# Fitting a minibinder to a metal-dependent hydrolase

Burying a greasy side chain usually pays, while pulling a polar group out of water costs energy unless it finds a new partner. This site on a metal-dependent hydrolase from the Terrabacteria group poses both problems at once, with aromatic and aliphatic residues scattered among charged side chains and exposed loop backbone.

Target sequence: MLTSEERRELMDQIRRLPEQLEALLAEAPAEALYAHPLPGEWSVAQNIHHLADAHMNSFIRLKLILTEDEPTLKPFDQERWAQTADAQAAPVADSLRLLQGLHARWVALLERLDETQWQRRGLHPEVGYLTPEDLLRSYAAHGQAHLDQIARLLAASGQAGQDGGALEE

Starting minibinder, 78 residues with three helices: SEEDRERYEHYLRILERQIKKYKDAYEEHKKNGGSAFLIFFSLNKLRLFEAAYDYLKDNKDDPEAQDEVYYAALGGII

Predicted complex (target, then binder):
């Protein structure tokens, strides 16, 4: 079980992700957002759309856990979600705007949970019972992983002599 | 502690399920001509979970390291 300080650190990590994404993208040329400079990896845009999809789903799970008695948390198929037309081609700005509002409301809710609410749980059919703390730990790590992946993609796009395209999703 | 051991065994069971899931997905995508993204995504997930599983087995006595690796591996699934 996390301490209050550890919970706050993870909440701060979630809070900052949209602005960290914006800072990374502010110096990127538009073509770099949709390029595949690393073989077998998503583009920057695909990473951002995936973040929006996954984090919307996580926020809904948090709401279900807080409002229902041990709800079943439906798994989502992120491979198939990443293959919908919007996930491949939609403007990056659409998902950035979504993440800005979503993460603000997400942290606002987490900051206001009392200890009884932190102990509530839902049932994920594949991984078992999950608490709001499990979601917090998992999605702070998830956000950081994709931020790091985006930074690597942008660095690869800026380096001369880095040949190779990422595979299409 | 007994709680730490039970959590460790739970983590291993979940990681085993994820390994089987993504191994099956990888083989299915290869067999059925899945897109390069689907093949790479499932393979990368498989490798991620296999590495996490091996790490937990090598670090039976470190519950904090187990937690950190588990939640990093399950990011986006939970």
């Amino acid at each position: 079980m996390l301490t209050s300080e550890e919970r706050r650190e993870l909440m701060d990590q979630i809070r900052r992700l949209p602005e960290q994404l914006e800072a990374l993208l502010a110096e990127a040329p538009a073509e770099a957002l949709y390029a595949h400079p690393l073989p077998g990896e998503w583009s920057v845009a695909q990473n951002i759309h995936h973040l929006a999809d996954a984090h919307m789903n996580s926020f809904i799970r948090l709401k279900l856990i807080l409002t229902e008695d041990e709800p079943t948390l439906k798994p989502f198929d992120q491979e198939r979600w990443a293959q919908t037309a919007d996930a491949q081609a939609a403007p990056v700005a659409d998902s950035l705007r979504l993440l800005q509002g979503l993460h603000a409301r997400w942290v606002a809710l987490l900051e206001r949970l009392d200890e009884t609410q932190w102990q509530r749980r839902g049932l994920h059919p594949e991984v078992g019972y999950l608490t709001p703390e499990d979601l917090l730990r998992s999605y702070a790590a998830h956000g950081q992983a994709h931020l790091d992946q985006i930074a690597r993609l942008l660095a690869a796009s800026g380096q001369a002599g880095q040949d190779g395209g990422a595979l299409e999703e | 502690s007994e709680e730490d051991r039970e959590r460790y065994e739970h983590y291993l069971r979940i990681l085993e399920r994820q390994i089987k899931k993504y191994k099956d997905a990888y083989e299915e995508h290869k067999k059925n001509g899945g897109s390069a993204f689907l093949i790479f995504f499932s393979l990368n997930k498989l490798r991620l979970f296999e590495a996490a599983y091996d790490y937990l087995k090598d670090n039976k006595d470190d519950p904090e390291a187990q937690d950190e690796v588990y939640y990093a591996a399950l990011g986006g699934i939970i």

All structures and binding outcomes here are computational predictions, with no measurement behind them. Each round mutates the current lead, meaning the best design so far. Residues belong to the binder unless labelled as the target's.

## Round 1: I14Y/K45H

On helix 1, I14 rests against target V127, while K45 on helix 2 only grazes target Q78.

Predicted binding is reduced, so the starting design stays. Y14 still meets target V127 and H45 remains peripheral, but the backbone of I77 loses its hydrogen bonds to target R61 and H124. The bulkier ring may displace the binder's C-terminal end.

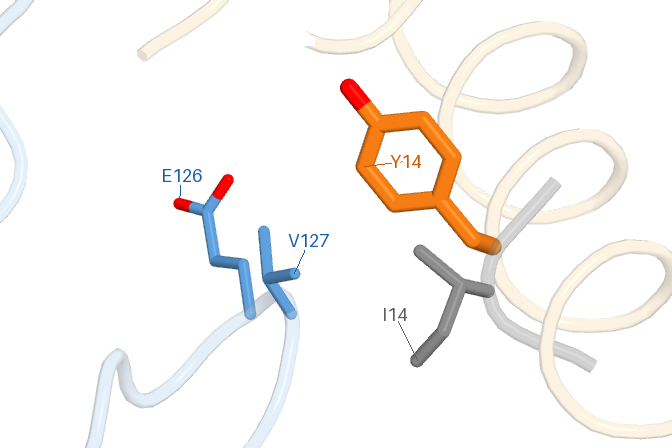
I14Y beside target E126 and V127, with the old side chain gray, the new one orange and target residues blue. In every panel, a dashed line is a polar contact in that particular model; the text counts only contacts that most of the models share.

## Round 2: I14M/F37Y

I14 gives up its branched contact with target V127 for a methionine. F37, nestled on helix 2 against target W42, A82 and Q83, gains a hydroxyl.

The pair ranks far lower and is dropped. M14 keeps its partner and Y37 hydrogen-bonds to target W42 and Q83, although contacts with target A82 and L135 disappear. These modest shifts do not readily explain so large a fall.

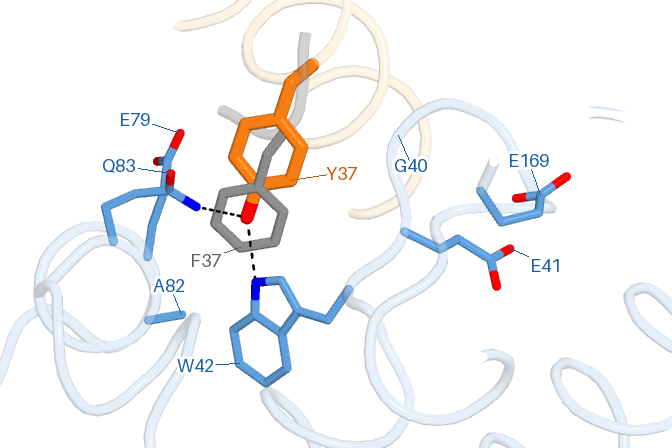
F37Y among target residues including W42, A82 and Q83.

## Round 3: Q18H/D67Q

Q18 on helix 1 lies at the fringe of target E126 and V127. On helix 3, D67 sits against target R137 in a salt bridge.

This variant underperforms the starting design in silico. H18 stays marginal, and Q67 offers target R137 only a neutral hydrogen bond. Losing the charge pair is a plausible cause, though it is not tested alone.

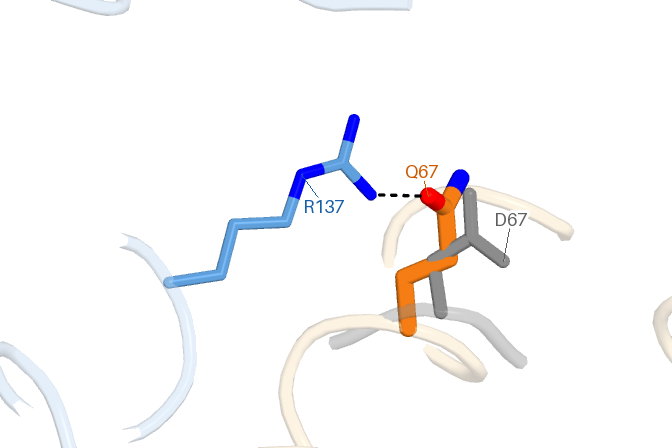
D67Q opposite target R137.

## Round 4: Q18F/Y71N

The lightly engaged Q18 changes along with Y71, a helix 3 residue that lies across target D134, R137 and S138 and hydrogen-bonds to the aspartate.

The design is predicted to bind worse and is set aside. F18 settles against target E126 and V127, but the short N71 no longer reaches target D134. The added contact probably fails to repay the loss of tyrosine's ring and hydroxyl.

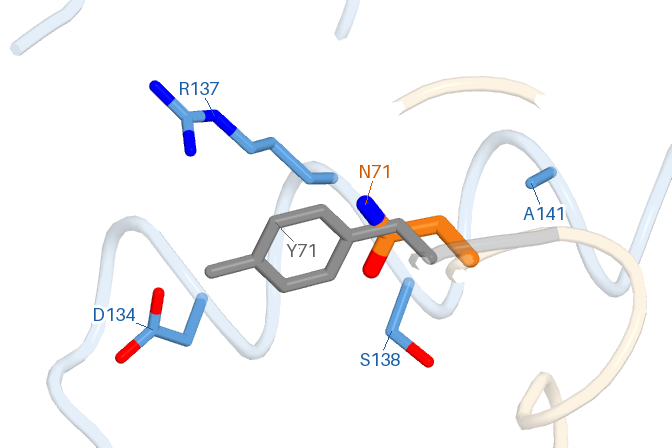
Y71N with target D134, R137, S138 and A141.

## Round 5: H29R/F37Q

H29 on helix 1 just brushes target E79, and F37 presents its ring to target W42, A82 and Q83.

Predicted binding is improved, making this the current lead. R29 forms a salt bridge with target E79, though it also approaches the like charge of target R80. Q37 hydrogen-bonds to target H36, Q46 and Q83 and the backbone of target E41. An amide both donates and accepts hydrogen bonds, which may suit this polar patch better than a ring does.

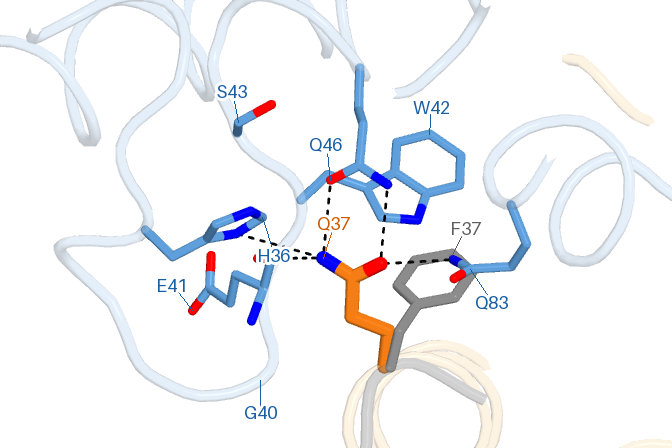
F37Q amid target residues including H36, E41, Q46 and Q83.

## Round 6: R7K

R7, early in helix 1, has no lasting contact with the target.

Predicted binding is essentially unchanged, and the current lead keeps R7. Lysine finds no partner either, as one might expect when swapping positive charges away from the interface.

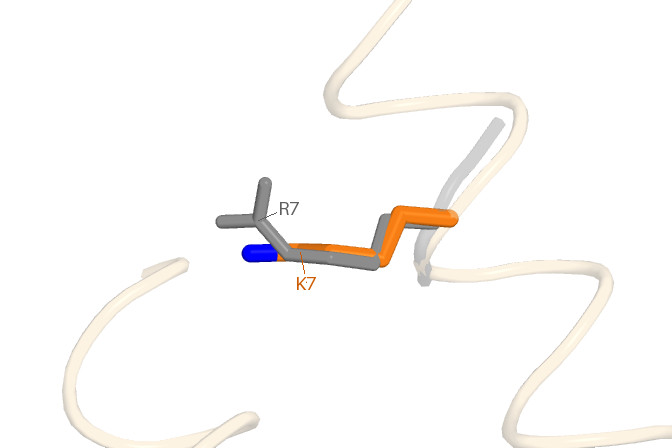
R7K, with no target residue near enough to draw.

## Round 7: R29V

Valine replaces the arginine that pairs with target E79 and sits near target R80.

The variant ranks about level, so R29 stays. V29 makes no stable contact, suggesting that the salt bridge is worth little overall, perhaps because nearby repulsion offsets it. That points to F37Q as the likelier source of the gain in round 5.

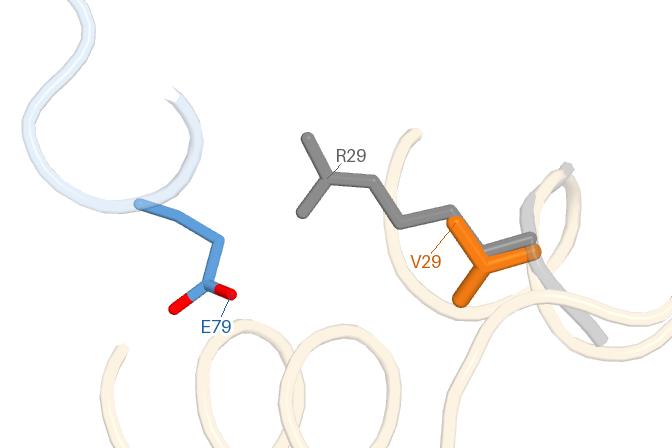
R29V near target E79.

## Round 8: Q18R/Q37S

In the current lead, Q18 hydrogen-bonds to target E126, and Q37 holds its network with target H36, E41, Q46 and Q83.

The mutant ranks lower, and both glutamines are retained. R18 gains a salt bridge to target E126, but S37 trades the network for a hydrogen bond to target E79. Serine is probably too short to span the same partners.

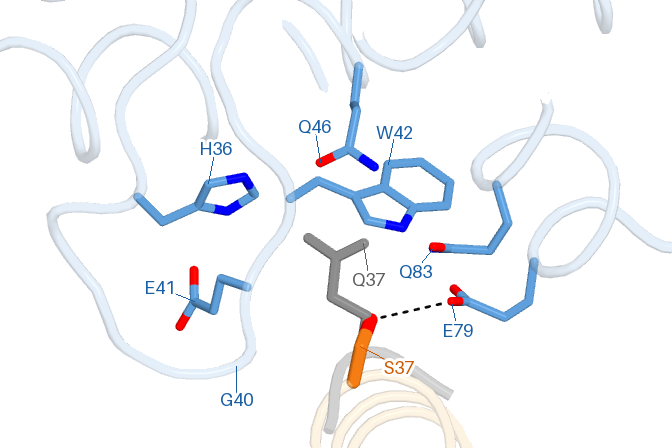
Q37S with nearby target residues including H36, E41, Q46, E79 and Q83.

## Round 9: F41Y

F41 on helix 2 leans on target W42, Q78 and E79.

Tyrosine outperforms it in silico and joins the current lead. Y41 lies against target G40, W42 and E79. Nearby, Q37 gains a hydrogen bond to the backbone of target G40 while losing its bond to target Q46, and F40 meets target P39. The added hydroxyl seems to reseat helix 2 along this loop, outweighing a lost salt bridge between K21 and target E126.

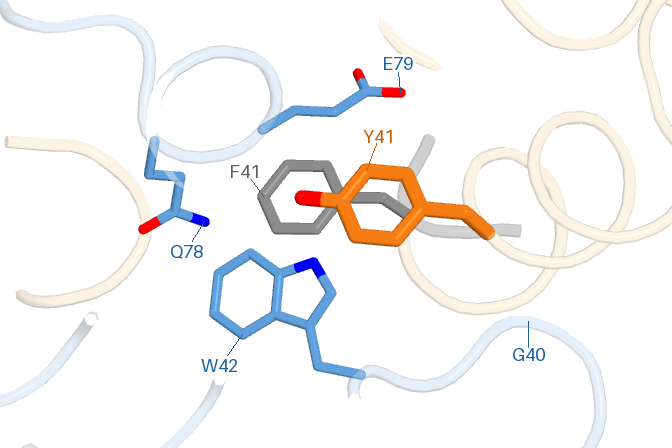
F41Y alongside target G40, W42, Q78 and E79.

## Round 10: L38K/L48F

Both leucines sit on helix 2, where L38 skims target E79 and L48 has no consistent partner.

The pair is predicted to bind better, and both mutations carry forward. The contacts do not explain why: K38 still only skims target E79, and F48 remains off the interface. Longer-range attraction between lysine and glutamate is possible, but neither mutation can be credited alone.

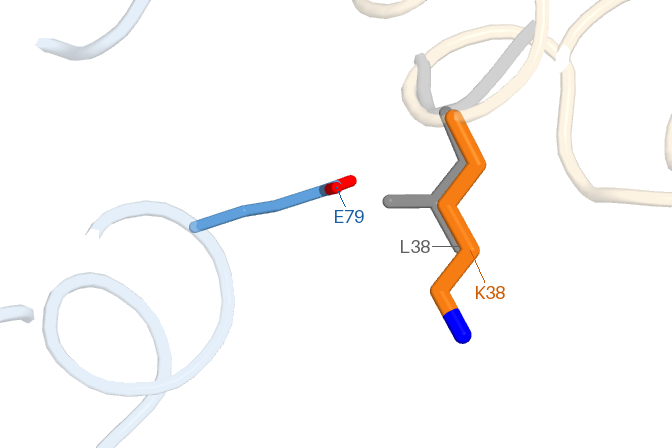
L38K next to target E79.

## Round 11: Y71Q/G75Q

On helix 3, Y71 covers target D134, R137 and S138, while the backbone of G75 hydrogen-bonds to that serine.

Predicted binding is reduced, and neither mutation is kept. Q75 preserves the backbone bond and reaches target H142, but Q71 touches only target R137. As in round 4, an amide appears to be a poor substitute for this tyrosine's broad contact.

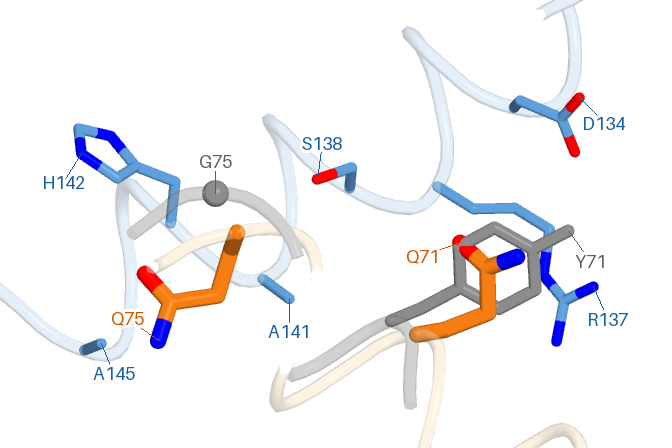
Y71Q and G75Q facing target residues including D134, R137, S138 and H142.

## Round 12: D67E/Y70F

D67 makes the salt bridge to target R137, and its helix 3 neighbour Y70 has only a glancing contact with target V127.

The ranking hardly moves, so the current lead stands. E67 preserves the salt bridge, while F70 has no steady partner. Read alongside round 3, this suggests that charge matters more than length at position 67.

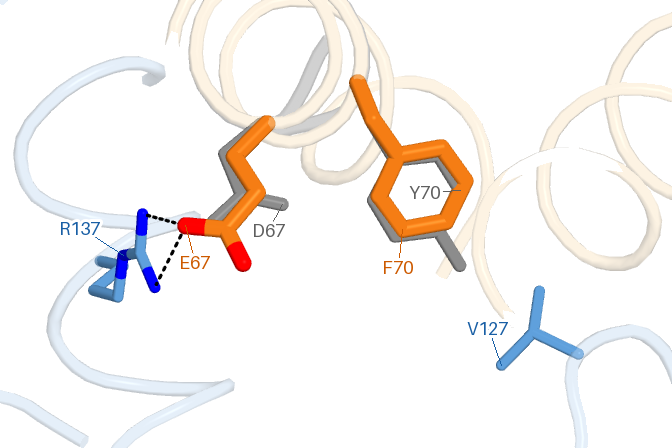
D67E and Y70F with target V127 and R137.

## Round 13: I14F/A72F

Phenylalanine replaces both I14, which presses on target V127, and A72, a helix 3 residue just within reach of target A141.

The result underperforms the current lead in silico. F14 keeps its partner and F72 meets target A145, but hydrogen bonds vanish between H10 and the backbone of target V127, and between the G75 backbone and target S138. The extra bulk may push neighbouring groups out of position.

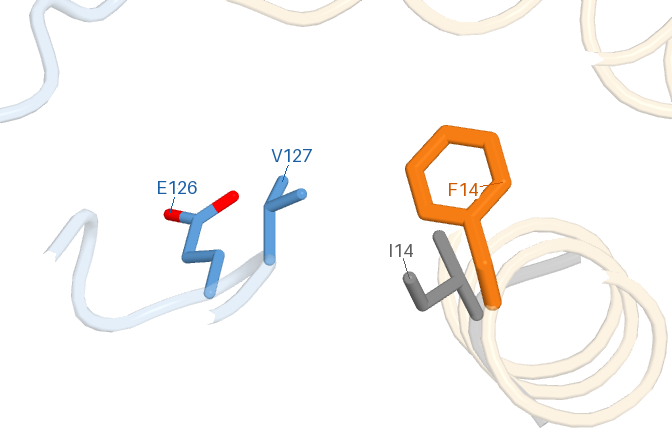
I14F beside target E126 and V127.

## Round 14: R29F/Y41F

R29 pairs with target E79. Y41 contacts target G40, W42 and E79 and, in the current lead, also hydrogen-bonds to target Q78.

This combination ranks lower and is discarded. F29 has no stable contact, F41 loses target G40 and Q78, and both Q37 and N44 lose hydrogen bonds to target E41. Given rounds 7 and 9, the missing hydroxyl is the likelier cause.

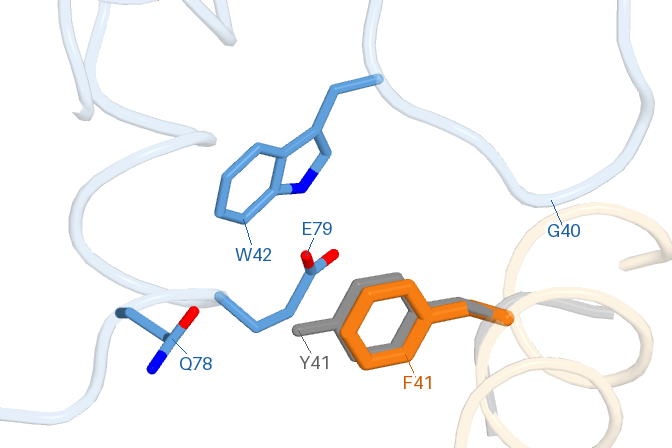
Y41F with target G40, W42, Q78 and E79.

## Round 15: I14K/R29N

I14 supplies a hydrophobic contact with target V127, and R29 the salt bridge to target E79.

Predicted binding is sharply reduced, leaving the current lead in place. K14 touches target V127 and hydrogen-bonds to its backbone, but H10 loses its own bond there, and N29 finds no partner. Since removing R29 is tolerated in round 7, suspicion falls mainly on lysine, whose long, charged side chain may fit poorly beside valine.

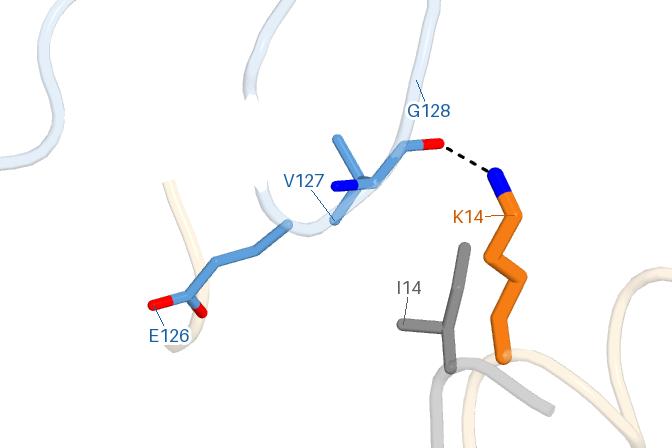
I14K near target E126, V127 and G128.

## The resulting design: H29R/F37Q/L38K/F41Y/L48F

The best design is the lead from round 10. It ranks far higher than the start, and its interface is predicted with confidence.

Final sequence: SEEDRERYEHYLRILERQIKKYKDAYEERKKNGGSAQKIFYSLNKLRFFEAAYDYLKDNKDDPEAQDEVYYAALGGII

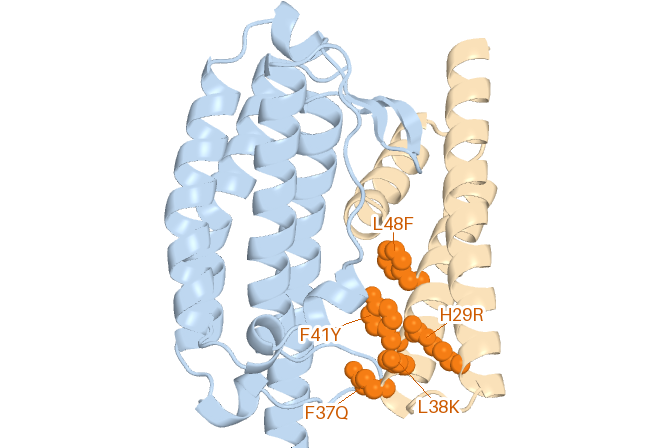
The whole final complex, with the target pale blue, the binder pale orange and side chains that differ from the start as orange spheres.

## What this target wants from a binder

On helix 2, the predictions favor side chains that combine close contact with hydrogen bonding: glutamine at 37 for the backbone of target G40 and E41, and tyrosine at 41 for target W42, Q78 and E79. Only F41Y improves predicted binding as a single mutation. K38 and F48 are favored together, for unclear reasons.

On helix 3, they favor an acid at 67 opposite target R137 and tyrosine at 71 across target D134, R137 and S138. Target V127 is surrounded by the aliphatic I14, L74 and I78, although the latter two are never varied. Positions 7 and 29 look more forgiving.

The predictions disfavor aromatics, methionine or lysine at 14, serine or tyrosine at 37, glutamine at 67 and amides at 71. Each of these is tested alongside another mutation, so the warnings are strongest where the pattern repeats, at positions 14 and 71.